# A nanobody interface on a DUF2251 domain-containing protein

## The starting design and how it sits

The starting design is a nanobody (VHH) that rests against its target, a DUF2251 domain-containing protein from Undibacterium, with all three CDR loops and part of its framework. Every structure and outcome here is a model's prediction, and none comes from experiment.

Target sequence: MNEPLFLTEYHATSHRNVVVVDEGSSVWCYLTEPNGDNPIADCWLLNTIEAPENLDDFGSSESAPPATRRYVSDAAKRALPSEESIKFLWSKDGESVAVYIGQELLGFIAHNIPRGFSTNLREEGPFGSPLDRELFSMLFM

Starting nanobody: QVQLVESGGALVQPGGSLRLSCAASGFIVSSAIQRWYRQAPGKEREWVAGMSSDGDGKSYEDSVKGRFTISRDDARNTVYLQMNSLKPEDTAVYYCNVKNIKSYWGQGTQVTVSS

Backbone model:
Amino acid sequence: MNEPLFLTEYHATSHRNVVVVDEGSSVWCYLTEPNGDNPIADCWLLNTIEAPENLDDFGSSESAPPATRRYVSDAAKRALPSEESIKFLWSKDGESVAVYIGQELLGFIAHNIPRGFSTNLREEGPFGSPLDRELFSMLFM
Amino acid sequence: QVQLVESGGALVQPGGSLRLSCAASGFIVSSAIQRWYRQAPGKEREWVAGMSSDGDGKSYEDSVKGRFTISRDDARNTVYLQMNSLKPEDTAVYYCNVKNIKSYWGQGTQVTVSS
């Protein structure tokens, strides 16, 4: 039996968790409220399948969908990463979190913005925003 | 069983206002991220607005910023989209979405802005 990817990390200052979840066709990350499990924001990270042209086949699914062809770069499709390859970088106050595979930044969630910023999105859309490197520098450096 | 029902879509003149509602049952909207999306004929679904589960974080697509406001009423378990200064390019089916690891969608409500 293969275990789905479900990785968490807690930040002691903010009392928040980041959660990385394999949704079947895509991997997403979530940032929780302090001292609770309710997500305040999500961030699409990657697809584990070829990006579909549309979501017609996924319309009634409770799982978070894969990003569609219009919105992704060629690097969006990846094999499911191992838990040990996934690393988190928190802002000093623990209110924002970035997700890496190895040394590659995949995306981040900024404080008070409920939609994430993702390296492999090429335009803003239903799956989030392209990576904002200026905002990243403000939050994590 | 989770159900989201959007309402409030109508035909309006340019410059008009509408308030969309998304009533939820079987799910507490404040336990999730709430979003509004829209889809115009022949176009892909576009994100419009979102709000954090705690209500503190709000964000808007650039073309609606300053004209649209997302809000909710926790006692009624309902999410709203107040749309002011409507333009023909706002014509679309509007969908509400709530997401708490699982993702749920409503059926949509049609907004048409035409003279």

Residues are numbered sequentially along each chain, not by an antibody scheme.

In CDR1, binder I33 lies across target P39, I40, A41 and D42, and binder R35 forms a salt bridge with that aspartate. In CDR2, S52 rests on target I40, S53 hydrogen-bonds to the backbone of target P39, and S59 meets target P114. In CDR3, K99 also pairs with target D42, I101 touches target V21, and K102, S103 and Y104 gather around target E62. Framework residues Y37, E44 and W47 extend the interface to target R70, R115 and P126.

Each mutant is compared with the parent sequence, meaning the best design so far.

## CDR2 and CDR3 around target P39

The first mutant combines G to F at position 50 with S to I at position 53. Swapped into the parent sequence, these changes severely impair predicted binding. In the parent, binder G50 only grazes target P114, while binder S53 bonds to the backbone of target P39. The mutant cannot be placed on the target with confidence, so its contacts are unknown. Added bulk or the lost hydroxyl could be responsible, and neither change is kept.

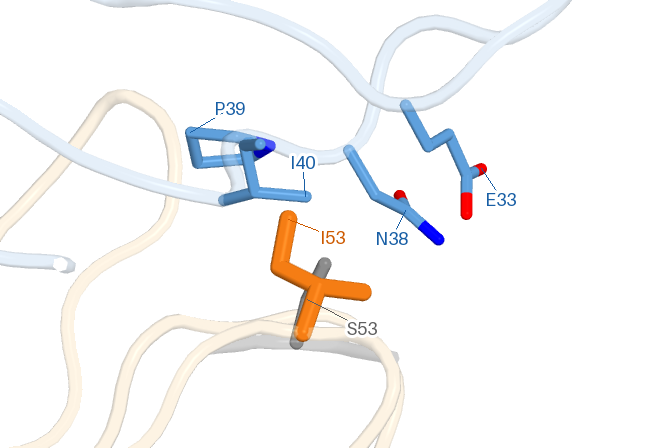
S to I at position 53, overlaid on the parent's pose, with the old side chain gray, the new one orange, and target E33, N38, P39 and I40 blue. These views use one predicted model apiece and draw its polar contacts as dashes; the text follows the consensus of the predictions, so the two can differ.

In the mutant with I to F at position 101 and S to Y at position 103, predicted recognition of the target is better. Binder F101 keeps the contact with target V21 and adds target V19, Y30 and P39. Binder Y103 retains the backbone-to-backbone hydrogen bond with target E62 and lays its ring along the target loop from E62 to P65. Binder R35 also gains contact with target R115. The rings probably cover surface that the smaller side chains leave open, though their shares cannot be separated here. Both changes enter the parent sequence.

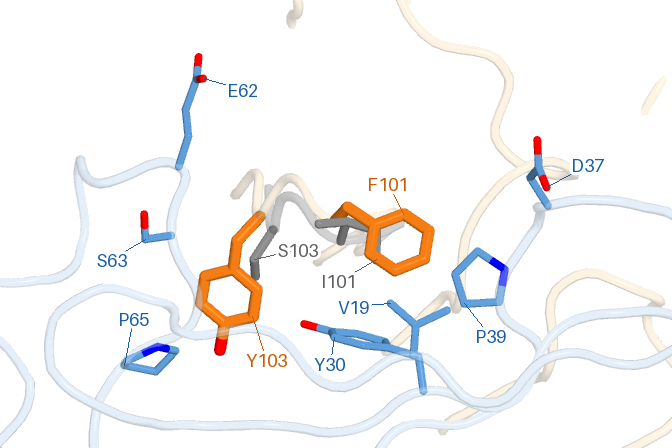
I to F at position 101 and S to Y at position 103, with target V19, Y30, P39, E62 and P65.

For S to V at position 53 alone, the predicted binding outcome against the parent is a large loss. Serine's hydrogen bond to the backbone of target P39 gives way to a complex with no reliable arrangement. Valine, like isoleucine, branches close to the backbone and has no hydroxyl, which suggests that this site needs a small polar side chain. S53 stays.

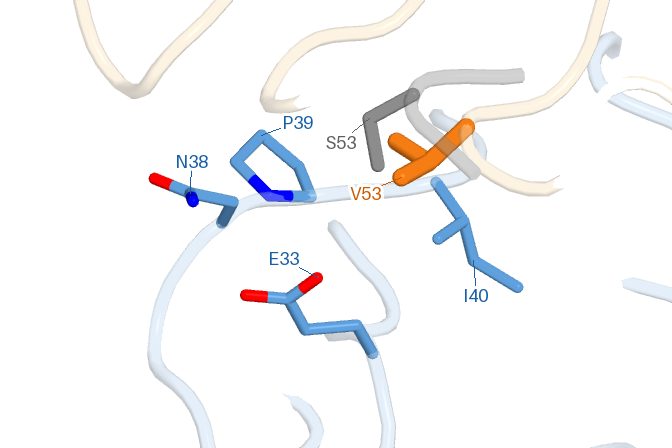
S to V at position 53, beside target E33, N38, P39 and I40.

It would seem that K to I at position 58 leaves predicted affinity about where it was. Either side chain only brushes target N112 and P114, so trading a charge for a hydrophobic group probably has little to act on. Elsewhere, binder K102 loses its packing against target E62 at no evident cost. The parent is unchanged.

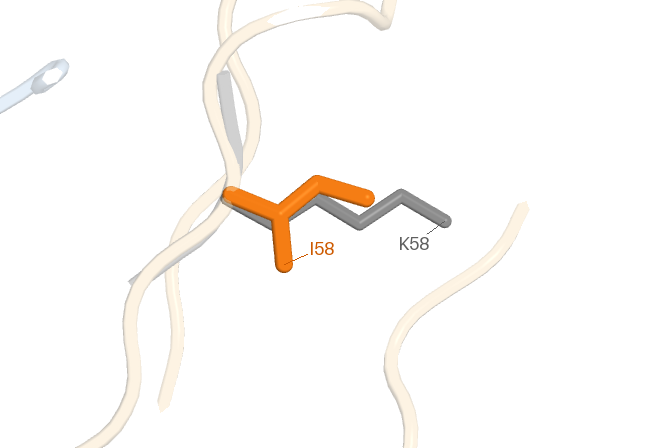
K to I at position 58, with no target residue near enough to be drawn.

## The loops facing target P39 to D42

Together, S to F at position 52 and N to L at position 100 make the modelled nanobody bind far worse. In the parent, binder S52 sits against target I40 and binder N100 against target P39; the mutant has no trustworthy placement. Those target residues are hydrophobic, but there may be no room beside them for larger partners. Both changes are dropped.

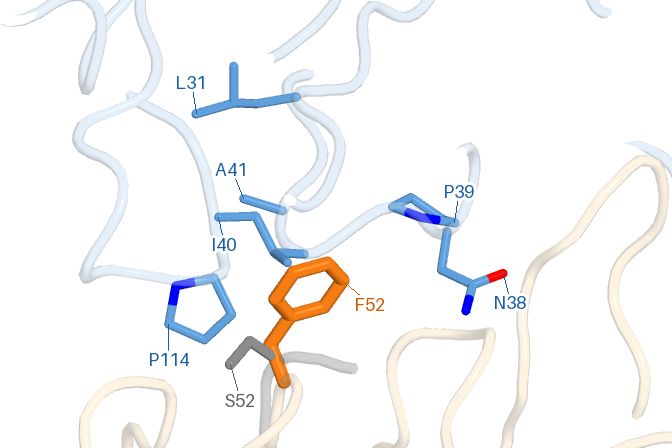
S to F at position 52, overlaid on the parent's pose near target N38, P39, I40, A41 and P114.

Introduced into the parent, I to V at position 33 and S to N at position 52 sharply weaken predicted binding. Valine shortens the side chain spanning target P39 to D42, and asparagine enlarges the one on target I40. The resulting pose is too uncertain to show which change matters, and the parent stands.

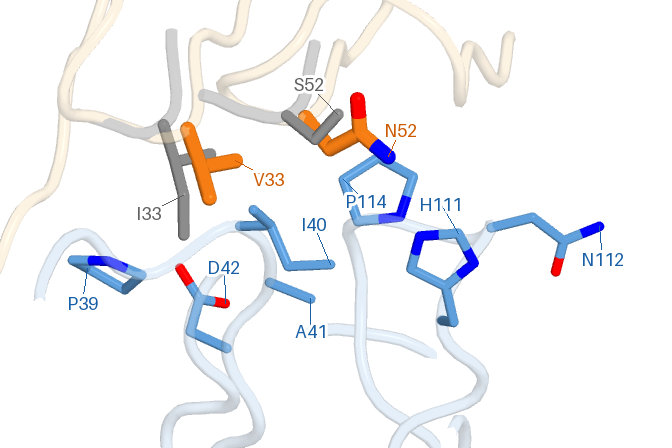
I to V at position 33 and S to N at position 52, with target P39, I40, A41, D42 and P114.

With I to N at position 33 and M to W at position 51, computed recognition of the target is much poorer. A polar amide replaces the hydrocarbon lying on target P39 to D42, and a large ring replaces a methionine that scarcely reaches target P114. Again no dependable complex emerges. Lost hydrophobic packing or a distorted CDR2 would each be plausible, and neither change carries forward.

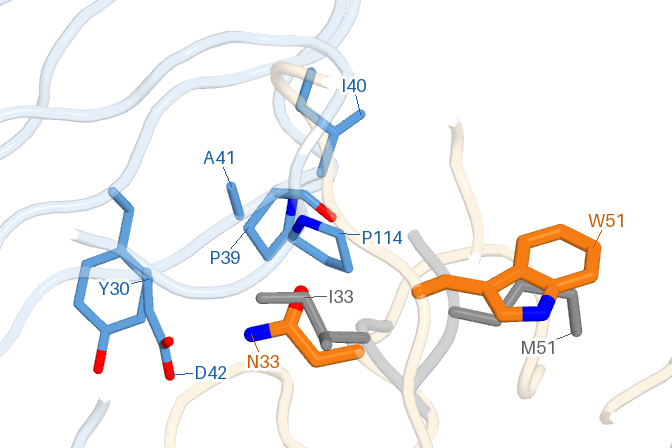
I to N at position 33 and M to W at position 51, overlaid on the parent's pose with target Y30, P39 to D42 and P114.

## CDR3 over the target strands

The expected binding outcome for S to Q at position 30 with F to W at position 101 is a loss relative to the parent. Binder position 30 remains at the fringe, near target N38. Binder W101 keeps target V19, Y30 and P39 but exchanges V21 for T32. Binder K99 gains a hydrogen bond to target Y30, while binder R35 parts from target R115. The larger ring may fit less well, but the contacts give no clear cause. The parent keeps S30 and F101.

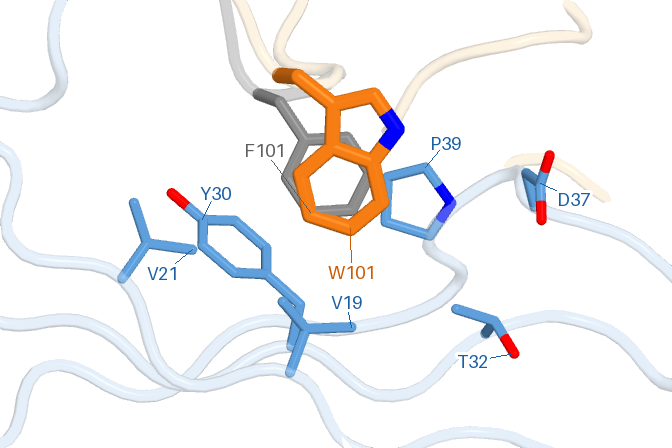
F to W at position 101, among target V19, V21, Y30, T32 and P39.

K to N at position 99 appears to leave predicted affinity much higher. The lysine lies against target Y30 and forms a salt bridge with target D42; the asparagine hydrogen-bonds to both and still rests on Y30. A short amide may suit this spot better, especially as binder R35 already offers D42 a positive charge. In the framework, Y37 gains a hydrogen bond to the backbone of target P126, and E44 gains one to target T68. Some packing is lost: binder R35 with target R115, binder F101 with target V21, and binder W105 with target G59. N99 joins the parent sequence.

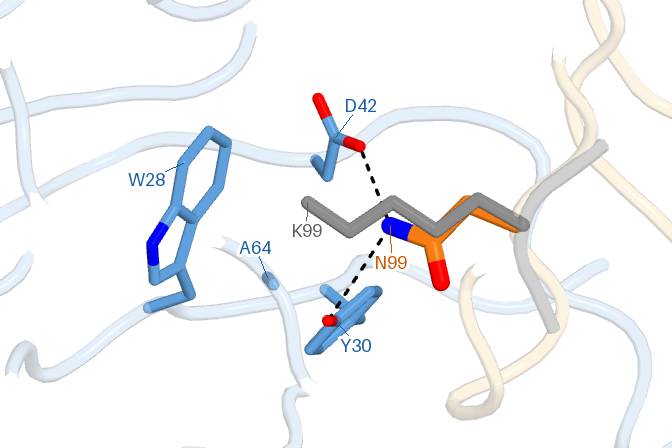
K to N at position 99, with target W28, Y30, D42 and A64.

## The CDR2 edge and the target's E62 loop

S to A at position 59 makes the nanobody bind about the same in the prediction. Both residues lie against target P114, so the hydroxyl seems to add little. The parent retains serine.

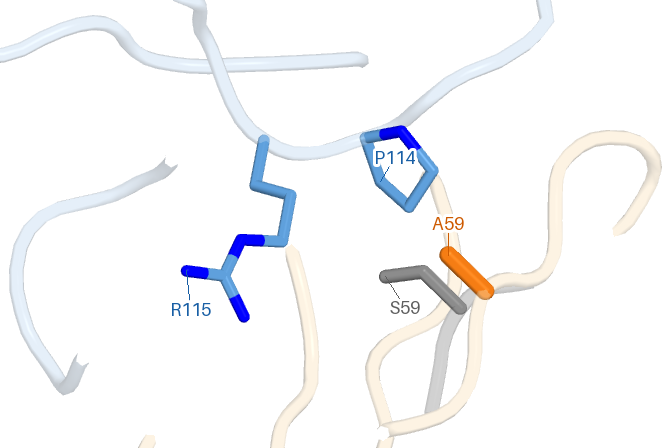
S to A at position 59, next to target P114 and R115.

Put back into the parent, Y to S at position 103 greatly impairs predicted binding. The backbone hydrogen bond to target E62 survives, but the packing along target E62 to P65 disappears. Binder E44 also trades its bond to target T68 for contact with target R70. This single change isolates the tyrosine and suggests that its side chain supplies a hold the backbone bond cannot provide alone. Y103 stays.

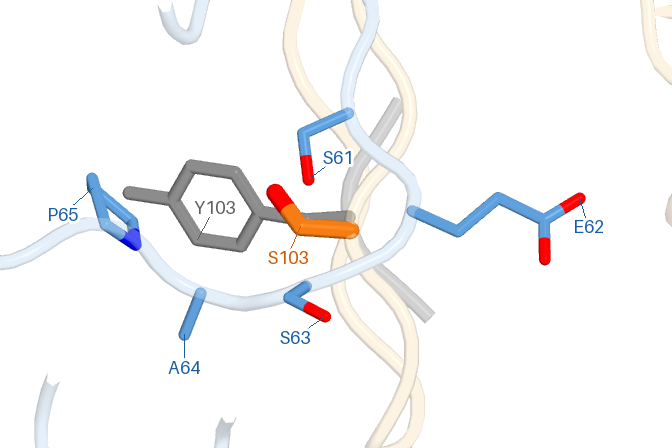
Y to S at position 103, along target S61 to P65.

In the mutant carrying F to I at position 101 and Y to D at position 103, modelled recognition is far poorer. Binder I101 keeps target Y30 but moves from target V19 and P39 to F6 and V21. Binder D103 holds the backbone bond yet rests only on target A64, and binder N99 loses its hold on target Y30. Reduced aromatic packing is a likely cost, and a negative charge near target E62 may add to it. Neither change is kept.

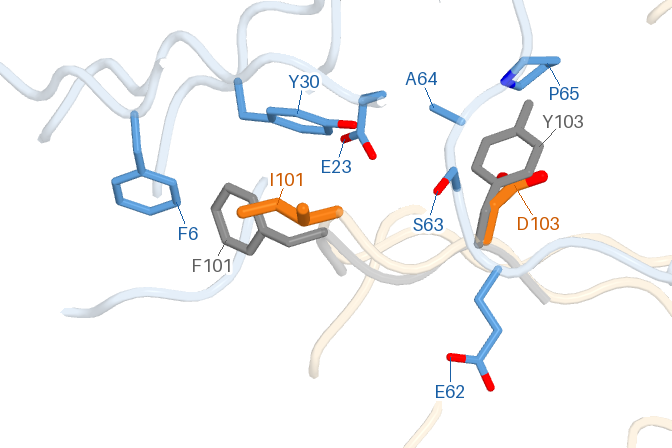
F to I at position 101 and Y to D at position 103, with target F6, Y30 and E62 to P65.

Compared with the parent, the predicted binding outcome for D to S at position 54 is a wash. Both side chains make only glancing contact with target I40, consistent with a peripheral position. D54 remains.

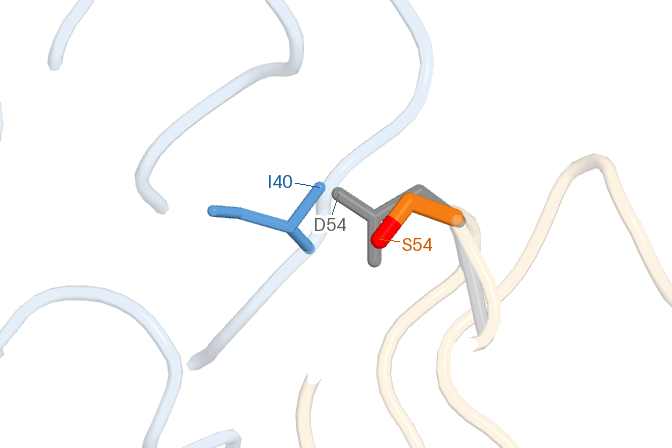
D to S at position 54, near target I40.

It would seem that K to R at position 102 with Y to H at position 103 leaves computed affinity much lower. Arginine preserves the positive charge but loses lysine's salt bridge to target E62. Histidine keeps the backbone bond and covers target E62 to A64, falling short of P65. Binder Y37 also loses its hydrogen bond to target P126. Both swaps look conservative, but either may spoil the local geometry. The parent stands.

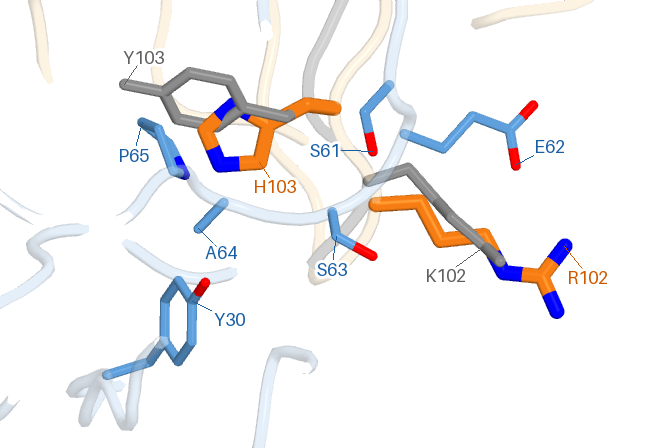
K to R at position 102 and Y to H at position 103, with target Y30 and S61 to P65.

## The sites at target D42 and N112

N to K at position 99 and F to I at position 101 are predicted to make the nanobody bind far worse. Binder K99 restores the salt bridge to target D42 in place of the amide's hydrogen bonds. Binder I101 leaves target V19, Y30 and P39 and only skims target E23 and E62. The result agrees with the earlier preference for asparagine, although it does not isolate position 101. Both reversions are dropped.

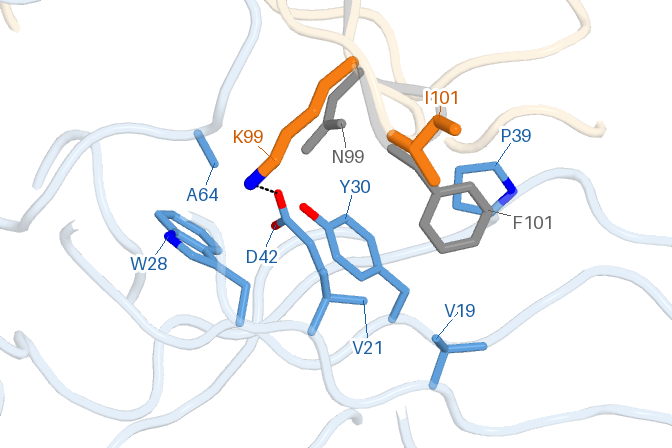
N to K at position 99 and F to I at position 101, with target V19, V21, Y30, P39 and D42.

Swapped into the parent, G to S at position 57 and N to T at position 99 strongly reduce expected binding. Binder S57 settles against target N112, which glycine hardly reaches. Binder T99 loses the hydrogen bonds to target Y30 and D42, although binder Y103 picks one up to D42. Threonine may be too short to replace the amide, but either change could account for the loss, and neither is kept.

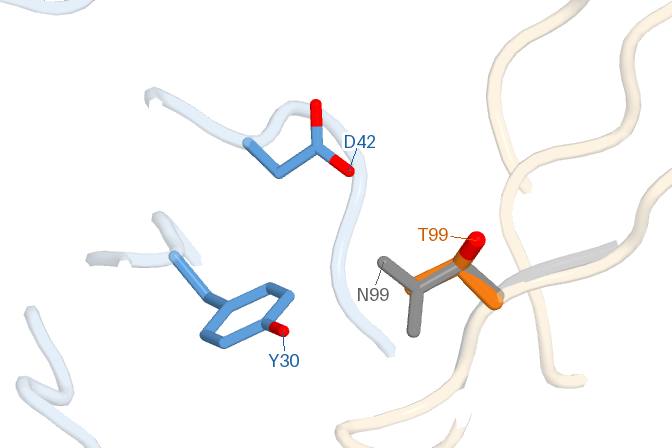
N to T at position 99, facing target Y30 and D42.

With G to K at position 57 alone, predicted recognition is much poorer. Like serine, lysine comes to rest on target N112, and binder E44 gains contact with target R70. These added contacts do not explain the loss. Glycine may allow a CDR2 turn or a close approach that a side chain hinders. G57 stays.

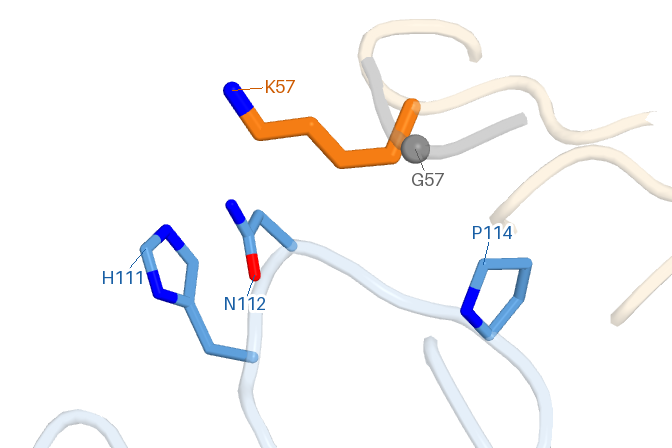
G to K at position 57, near target H111, N112 and P114.

## The whole interface

The best design carries K to N at position 99, I to F at position 101 and S to Y at position 103. It is predicted to bind far better than the starting design, and its interface is modelled with confidence.

Best design: QVQLVESGGALVQPGGSLRLSCAASGFIVSSAIQRWYRQAPGKEREWVAGMSSDGDGKSYEDSVKGRFTISRDDARNTVYLQMNSLKPEDTAVYYCNVNNFKYYWGQGTQVTVSS

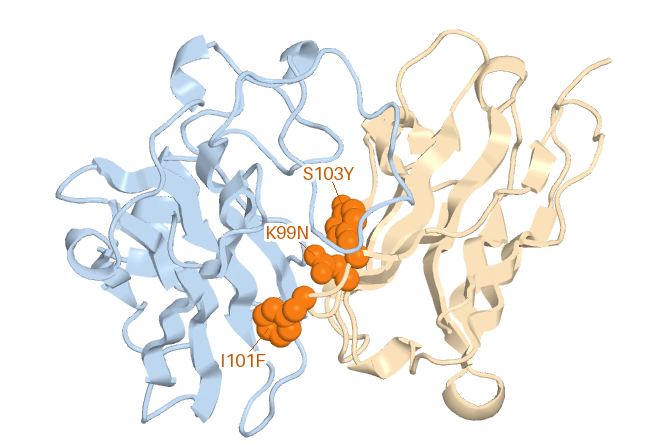
The whole complex, with the target pale blue, the nanobody pale orange, and the side chains that differ from the start as orange spheres.

Against this target, the predictions favor a CDR3 that combines a short hydrogen-bonding side chain with aromatic packing. Single changes support asparagine at binder position 99, bonding to target Y30 and D42, and tyrosine at position 103, covering target E62 to P65. Phenylalanine at position 101, on target V19, Y30 and P39, and lysine at position 102, paired with target E62, also appear preferred, though the evidence comes only from paired changes.

Around that core, the predictions favor keeping binder S53 for its bond to the backbone of target P39, and glycine at position 57. Hydrophobic I33 and small S52 line the target's P39 to D42 stretch, and the paired changes that replace them all fare badly. Binder R35 and the framework contacts complete the interface but are never varied. Binder positions 54, 58 and 59 accept the changes tried without benefit. The predictions argue against adding hydrophobic bulk at positions 50 to 53, shrinking the side chain at 103, or assuming that a salt bridge beats a well-placed neutral amide.